The target was an HTH marR-type domain-containing protein from Mycobacteriaceae.

Target sequence: MTPSPDDFAGILRALQDLRIGFEIVTERVAKASRLNPRDLSVLDVLHAHGPATPTAIADKTGITPTTLAAILTRLERDGRVNRYRNPHDARSSLLAITEDTVRELTQLYDDLNNDLIRTFAALTAPERATITGFLHDLVTTIHRTPPSGPTPEDAAKQALPEEISGSAPISAEAVAGER

Starting nanobody, numbered sequentially along its chain: QVQLQESGGGLVQAGGSLRLSCAASERTDDIAVMGWFRQGPGKEREFAAAIHVSNGITYYADSVKGRFTISRDNDKNTVYLQMNSLKPDDTAVYYCAATMYAWWSPSNMEYLVDYWGQGTQVTVSS

The predicted pose of the binder on its target:
Amino acid sequence: MTPSPDDFAGILRALQDLRIGFEIVTERVAKASRLNPRDLSVLDVLHAHGPATPTAIADKTGITPTTLAAILTRLERDGRVNRYRNPHDARSSLLAITEDTVRELTQLYDDLNNDLIRTFAALTAPERATITGFLHDLVTTIHRTPPSGPTPEDAAKQALPEEISGSAPISAEAVAGER
Amino acid sequence: QVQLQESGGGLVQAGGSLRLSCAASERTDDIAVMGWFRQGPGKEREFAAAIHVSNGITYYADSVKGRFTISRDNDKNTVYLQMNSLKPDDTAVYYCAATMYAWWSPSNMEYLVDYWGQGTQVTVSS
């Protein structure tokens, strides 16, 4: 009748393992394409959203402007992005992923996509519908629930006198930059 | 809920041209790719052409490359398929498709489609 706490722990552990699995895939794609994971994040933004200013890219990736400038210079040198004059603001530029880079990365993701499709095909249609609904609900829950673990400031306020503040909970650090 | 509406199908003589259009019922930044699949008589549905909505990069099946051109409008919720030099083998129901997943390929796009249109018939007479 009442759900067991062990059932919840199993789901949460599976989500953690899934996140780690996608990080491993990102590292493999980065290595195969001679990029690093942050380079891929920039390219993912440009591919999904189209040409963007450096400011927009920084906002969507969370990469600092100084680090992003270095990344964009390298990506441009290596033929991964093109830089254009911004038609709406001549003081800024737009970066766009190159067609050759899209085709290369698409091919590298193709093996993962085909393996996932085979995994999905082993399920029934009702099972896939249930999983899709569950994953959607999780994403909604995560976006609705801001990190509530202690910030360094909150930990200091709640700490006993002279204690070293503890590490932020996984959720606080997870939201602040975990991908 | 996004709905896709095709138009522009019909009957045309071999060597002729048709232009298909597909309009999404609402603008959404979530659609990454729109494109066209086709299913000829007695054949499996196959990829024809697609375009990344935001960056304009296009893909074509070998069987239509050079004859078909996919394009998008400026608001990016409508795509067009210009079909030139039509052959009887191009006879098919043409389905508009859209996916929110940006990292697709022609070989797996069919399994990644989020929204399908109802289809429009194209018939090419010899």

Every structure and every effect on binding described here was computed, not measured.

The first trial made the swaps N55->R + Y59->R + W103->H + Y111->V in the binder. N55 had hydrogen-bonded to target H47, while Y59 and Y111 rested against target R103 and I117, respectively. W103, in CDR3, had hydrogen-bonded to target D44 and nestled among H47, V102, L105, T106 and Y109. The prediction for this set against the target: strongly unfavorable. The variant could not be placed reliably, and the starting design remained the incumbent, the best so far. Shrinking the well-embedded tryptophan was a plausible cause, though any of the swaps could have contributed.

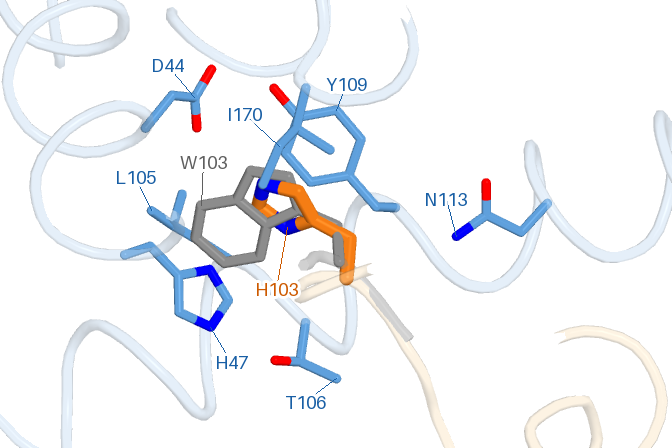
W103->H beside target D44, H47 and Y109, with the old side chain gray, the new one orange and target residues blue. The close-ups each come from a single predicted structure, whose polar contacts are dashed; only those that persist from model to model count as bonds in the text.

Trial 2 tested Y59->W + S105->R. Binder Y59 had leaned on target R103, and S105 had hydrogen-bonded to target D110. What the pair did, basically, was reduce predicted binding. R105 formed a salt bridge with target D110 and met T106, but W59 only grazed target V102, R103 and T106. Poorer packing by the larger ring may have outweighed the new charge pair.

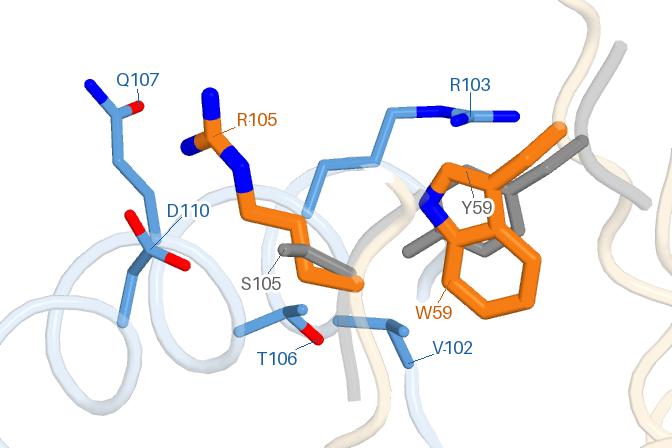
S105->R + Y59->W near target R103, T106 and D110.

Trial 3 brought S54->G + Y59->F to CDR2, where S54 had lain against target H49 and Y59 against target R103. Should the binder carry both, the model said, its affinity would rise, so this became the incumbent. G54 just brushed target H49, G50 and P51, F59 kept the contact with target R103, and binder N108 left target I117. Phenylalanine, lacking a hydroxyl, perhaps better suited the nonpolar stem of the arginine, but this trial could not separate the swaps.

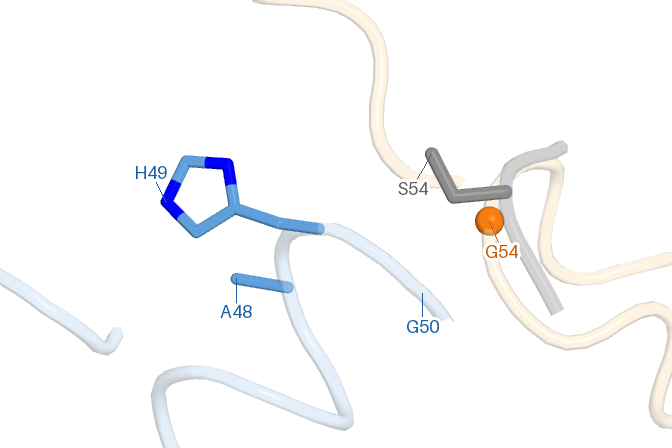
S54->G beside target A48, H49 and G50.

Trial 4 combined H52->Y + Y101->L + W104->Y + S105->L. Binder H52, Y101 and S105 had hydrogen-bonded to the target's H47 backbone, N113 and D110, respectively, while W104 hardly reached target T106. The computed verdict on this set: favorable, and all four swaps were carried forward.

The binder settled into a different position. Y104 took over much of W103's role, hydrogen-bonding to target D44, fitting against H47, L105, T106 and Y109, and making a backbone hydrogen bond with N113. Y52 lay on target H47, L101 had no lasting contact, and binder L105 skimmed target T106. Binder W103 and P106 made new contacts with target N113, and S107 with target D110. The gain probably reflected this rearrangement as a whole.

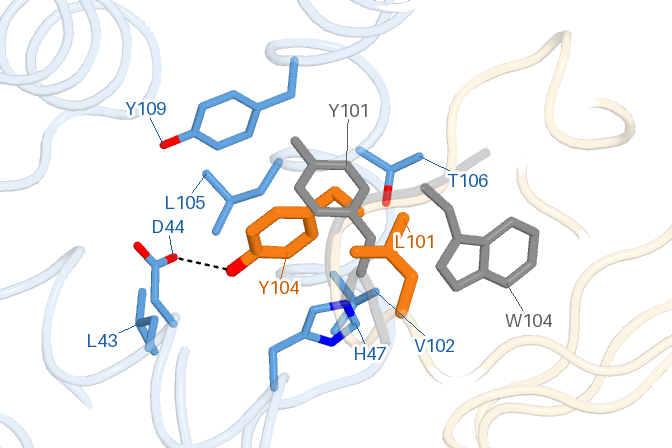
W104->Y + Y101->L with target D44, H47, L105, T106 and Y109.

Trial 5 introduced Y52->R + G54->A + N55->K + S107->M. Binder Y52 had rested on target H47, G54 and N55 had made only glancing contacts, and S107 had hydrogen-bonded to target D110 and N114. What these swaps did was cut predicted binding sharply. No trustworthy bound arrangement emerged, leaving the cause uncertain. Long, positive side chains may have fitted poorly near target H47, and methionine had no hydroxyl to replace serine's.

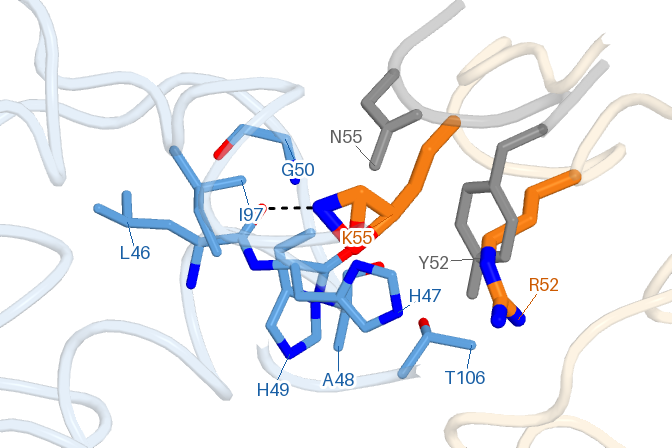
N55->K + Y52->R around target H47, H49 and I97.

Trial 6 paired Y104->M + S107->Y. Binder Y104 had filled the site around target D44 and Y109, and S107 had bonded to target D110 and N114. With both swaps, affinity was expected to fall steeply. M104 scarcely reached target T106 and N113, Y107 found no stable partner, and the binder shifted so that W103 returned to target D44. Changing both residues apparently undid the CDR3 arrangement from trial 4.

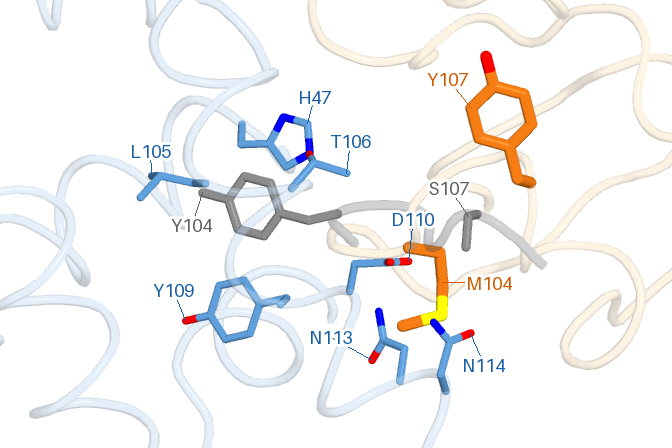
Y104->M + S107->Y near target T106, D110, N113 and N114.

Trial 7 tried I57->E + Y104->F. Binder I57 had sat against target E99 and V102, and Y104 had hydrogen-bonded to target D44. This pair against the target: heavily unfavorable in the prediction. The model gave no dependable placement. Glutamate would have put a negative charge beside target E99, and phenylalanine lacked the hydroxyl to bond with target D44, so either could have been responsible.

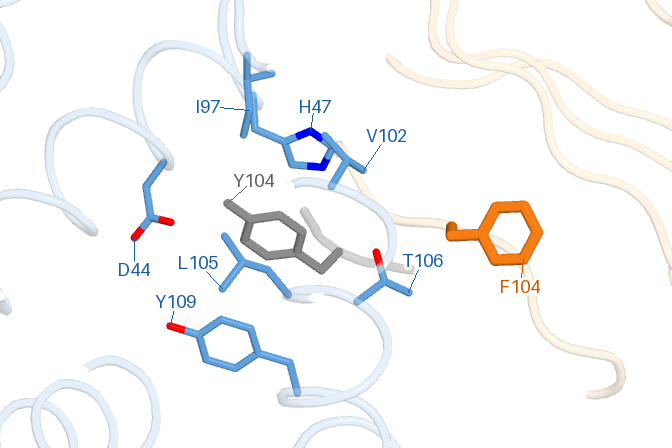
Y104->F, laid onto the earlier design's pose, among target D44, H47 and Y109.

Trial 8 made I57->P + L105->I + S107->K + Y111->L. In that order, the old residues had touched target E99 and V102, skimmed T106, bonded to D110 and N114, and leaned on I117. What the set did, in the model, was weaken binding greatly. Yet P57, I105 and L111 kept their predecessors' partners, and K107 traded serine's hydrogen bonds for a salt bridge with target D110. The contacts hardly explained so large a drop, although proline might have strained the CDR2 backbone.

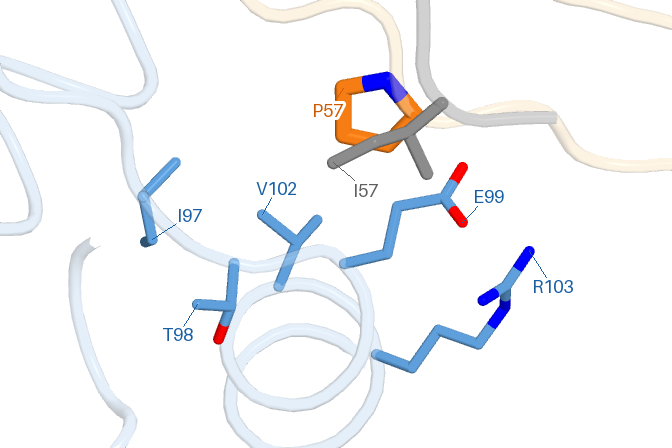
I57->P beside target E99, V102 and R103.

Trial 9 tested G54->S + I57->L + S107->R + Y111->F. Binder G54 had brushed target G50 and P51, I57 had met target E99 and V102, S107 had bonded to target D110 and N114, and Y111 had touched target I117. Should the binder carry these, its predicted affinity would fall. S54 bonded to the backbone of target H47, L57 and F111 kept the old packing, and R107 formed salt bridges with target D110 and D111. Binder W103 lost its hydrogen bond to target N113, but the contacts otherwise gave little reason for the decline.

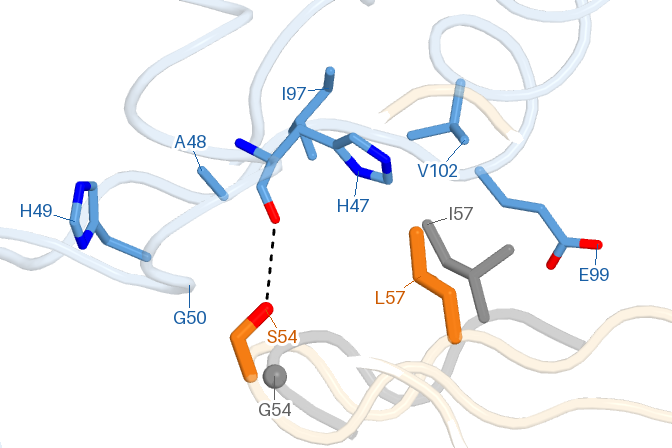
I57->L + G54->S near target H47, H49, E99 and V102.

Trial 10 turned to I57->T + Y104->A. Binder I57 had lain on target E99 and V102, and Y104 had occupied the site at target D44. The predicted effect of this pair: essentially none, and the incumbent stayed. A104 only grazed target N113, but the binder moved, bringing T57 against target V102 and R103, and Y52 against target V102 and T106, with a hydrogen bond to the latter. These contacts may have compensated for the missing ring, suggesting that Y104 mattered to one pose rather than to every pose.

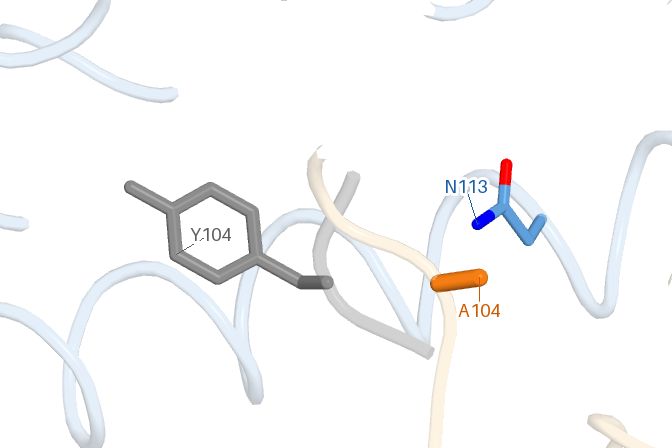
Y104->A near target N113, with the old binder laid onto the new pose.

Trial 11 was the single swap N55->H. The asparagine had only lightly touched target H47 and I97. What N55->H did, basically, was boost predicted binding, and it joined the incumbent. H55 hydrogen-bonded to target H47 and packed against both H47 and I97. Here the credit belonged to one swap, probably because the imidazole ring offered a polar atom and a flat packing surface together.

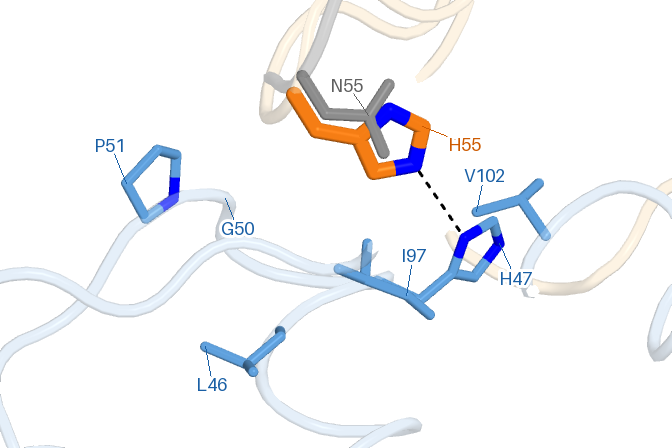
N55->H beside target H47 and I97.

Trial 12 made F59->Y, restoring the original residue where phenylalanine had been lying against target V102 and R103. With tyrosine back, affinity was predicted to fall. Y59 hydrogen-bonded to target T106 and packed there instead. The added hydroxyl seemingly drew the ring off a more useful nonpolar contact, which supported the reading of trial 3 and showed that an extra hydrogen bond need not be a gain.

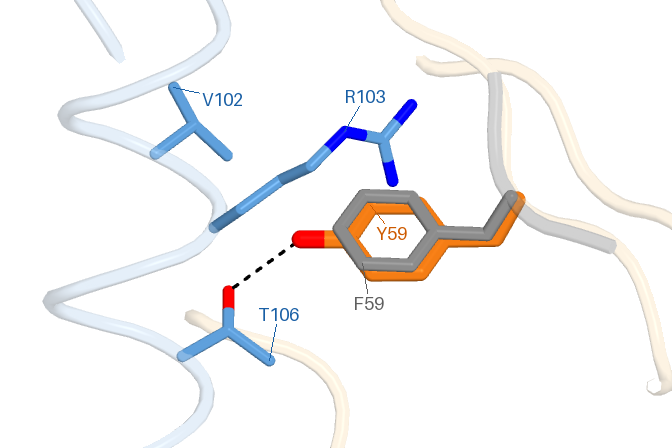
F59->Y with target V102, R103 and T106.

Trial 13 joined Y104->N + S107->D. Binder Y104 had bonded to target D44 and packed around it, while S107 had bonded to target D110 and N114. The modelled result for the pair: strongly unfavorable. N104 held no persistent contact, and D107 sat near the like charge of target D110. The binder shifted, with W103 moving onto target H47 and L105. Repulsion on top of lost aromatic packing was a likely explanation.

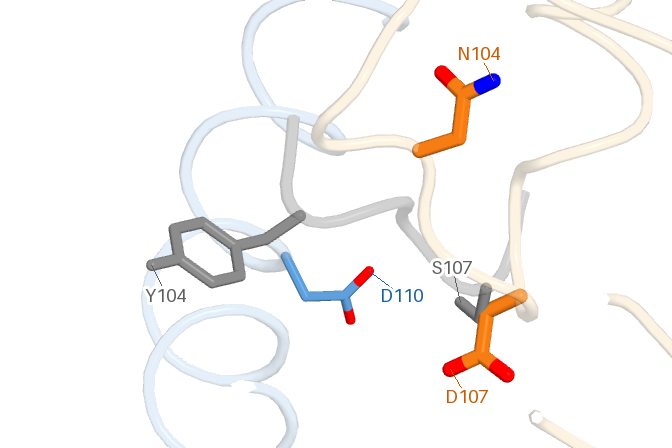
Y104->N + S107->D near target D110, with the old binder laid onto the new pose.

Trial 14 combined F59->Y + S107->R. Binder F59 had covered target V102 and R103, and S107 had bonded to target D110 and N114. What the two did was lower computed binding. Y59 made only faint contacts, R107 formed a salt bridge with target D110 in place of serine's bonds, and binder L112 left target I117. Since F59->Y had already lost on its own, arginine's share was unclear, but its salt bridge brought no rescue.

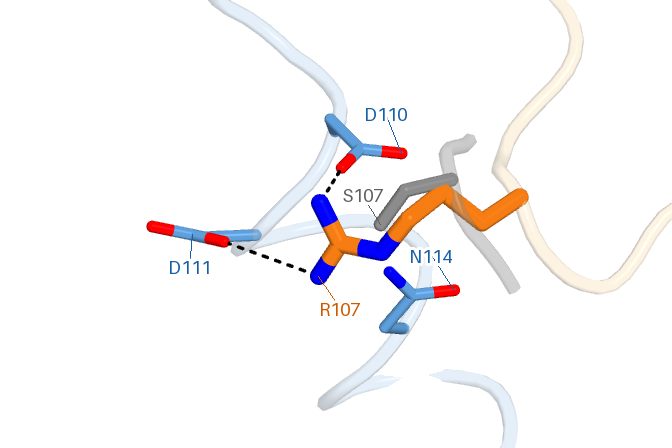
S107->R beside target D110, D111 and N114.

Trial 15 tried F59->Y + Y104->W, replacing the rings that had met target V102 and R103 and filled the site at target D44. Should the binder carry both, its affinity was expected to drop. W104 kept all of tyrosine's partners and also reached target I97 and V102, while Y59 touched target V102 and bonded to T106 but left R103. Tryptophan appeared to fit, so the loss may have come from position 59.

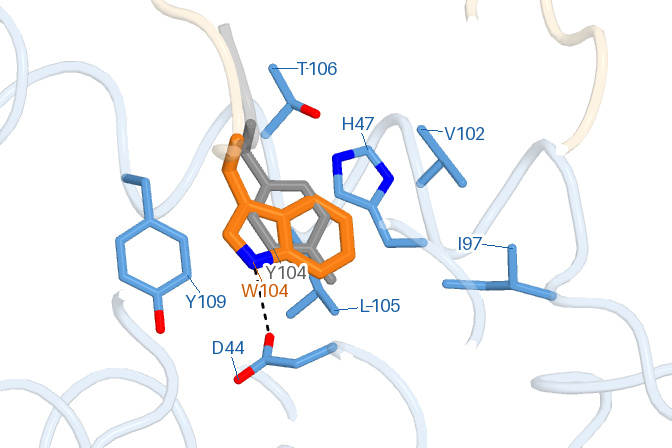
Y104->W among target D44, H47, I97, V102 and Y109.

Trial 16 introduced G54->Q + I57->K. Binder G54 had skimmed target H49, G50 and P51, and I57 had rested on target E99 and V102. The forecast for this pair: unfavorable. Q54 met target H49, while K57 lay along target T98 and E99 without a salt bridge. Binder T58 lost its backbone hydrogen bond with target R103, and neither K57 nor F59 packed against target V102. The swaps seemed to have loosened this stretch of CDR2.

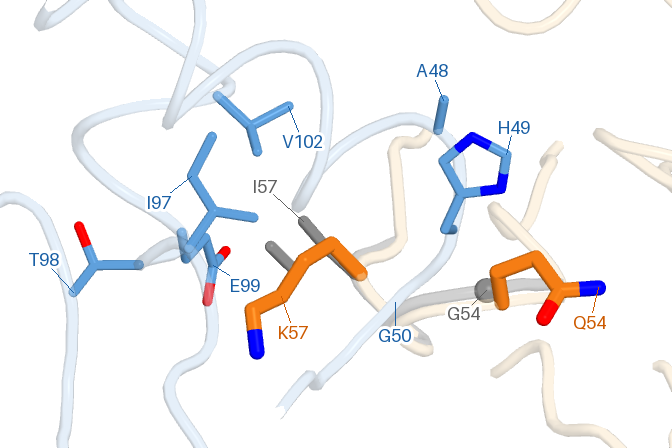
I57->K + G54->Q near target H49, T98, E99 and V102.

Trial 17 tested H55->N + S107->N. Binder H55 had engaged target H47 and I97, and S107 had bonded to target D110 and N114. What these swaps did was reduce modelled binding. N55 still hydrogen-bonded to target H47 but lacked the ring's packing, N107 had no consistent partner, and binder F59 slipped off target V102. Both swaps could have contributed, and the result agreed with the idea that histidine offered more than a hydrogen bond.

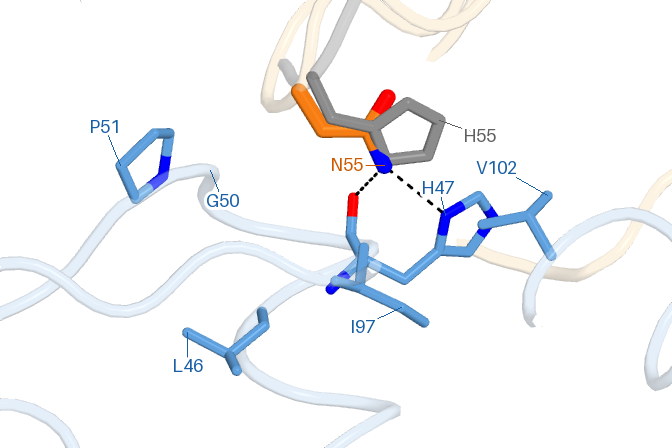
H55->N beside target H47 and I97.

The best design was therefore the one from trial 11, carrying H52->Y + S54->G + N55->H + Y59->F + Y101->L + W104->Y + S105->L. It was predicted to bind far better than the starting nanobody, with a confidently modelled interface.

Final sequence: QVQLQESGGGLVQAGGSLRLSCAASERTDDIAVMGWFRQGPGKEREFAAAIYVGHGITFYADSVKGRFTISRDNDKNTVYLQMNSLKPDDTAVYYCAATMLAWYLPSNMEYLVDYWGQGTQVTVSS

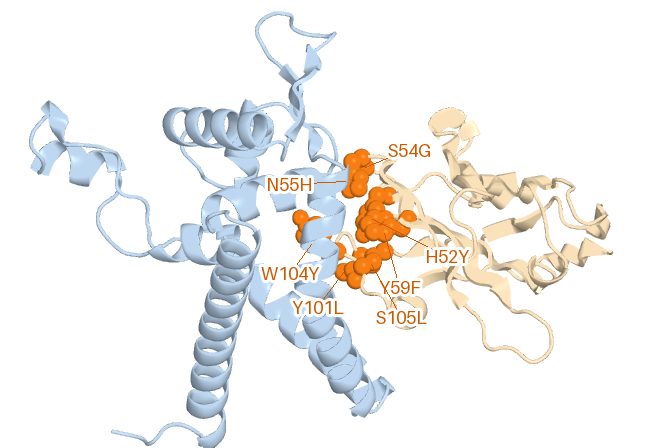
The whole final complex, with the target pale blue, the binder pale orange and the side chains that differ from the start as orange spheres.

In CDR2, the predictions favored rings around target H47: tyrosine at binder position 52 and, on firmer evidence, histidine at 55, which could both bond and pack. Nonpolar side chains suited the target's E99, V102 and R103 patch, with isoleucine at 57 and phenylalanine rather than tyrosine at 59, flanking the backbone bond from T58. Glycine was retained at 54, though never tested alone.

In CDR3, the favored pose set binder W103 against target D44 and Y109, with an aromatic hydrogen-bond donor, Y104, bonding to target D44 and packing among H47, L105, T106 and Y109. Small, polar S107 held target D110 and N114, and binder Y111 and L112 gave target I117 hydrophobic cover. Every variant that replaced S107 fared worse, although each carried other swaps too.

The predictions argued against acidic side chains beside target E99 or D110, and against giving up close packing or serine's bonds for a salt bridge. Removing the ring at binder position 104 was also risky, breaking even only when the binder found another way to sit on the target.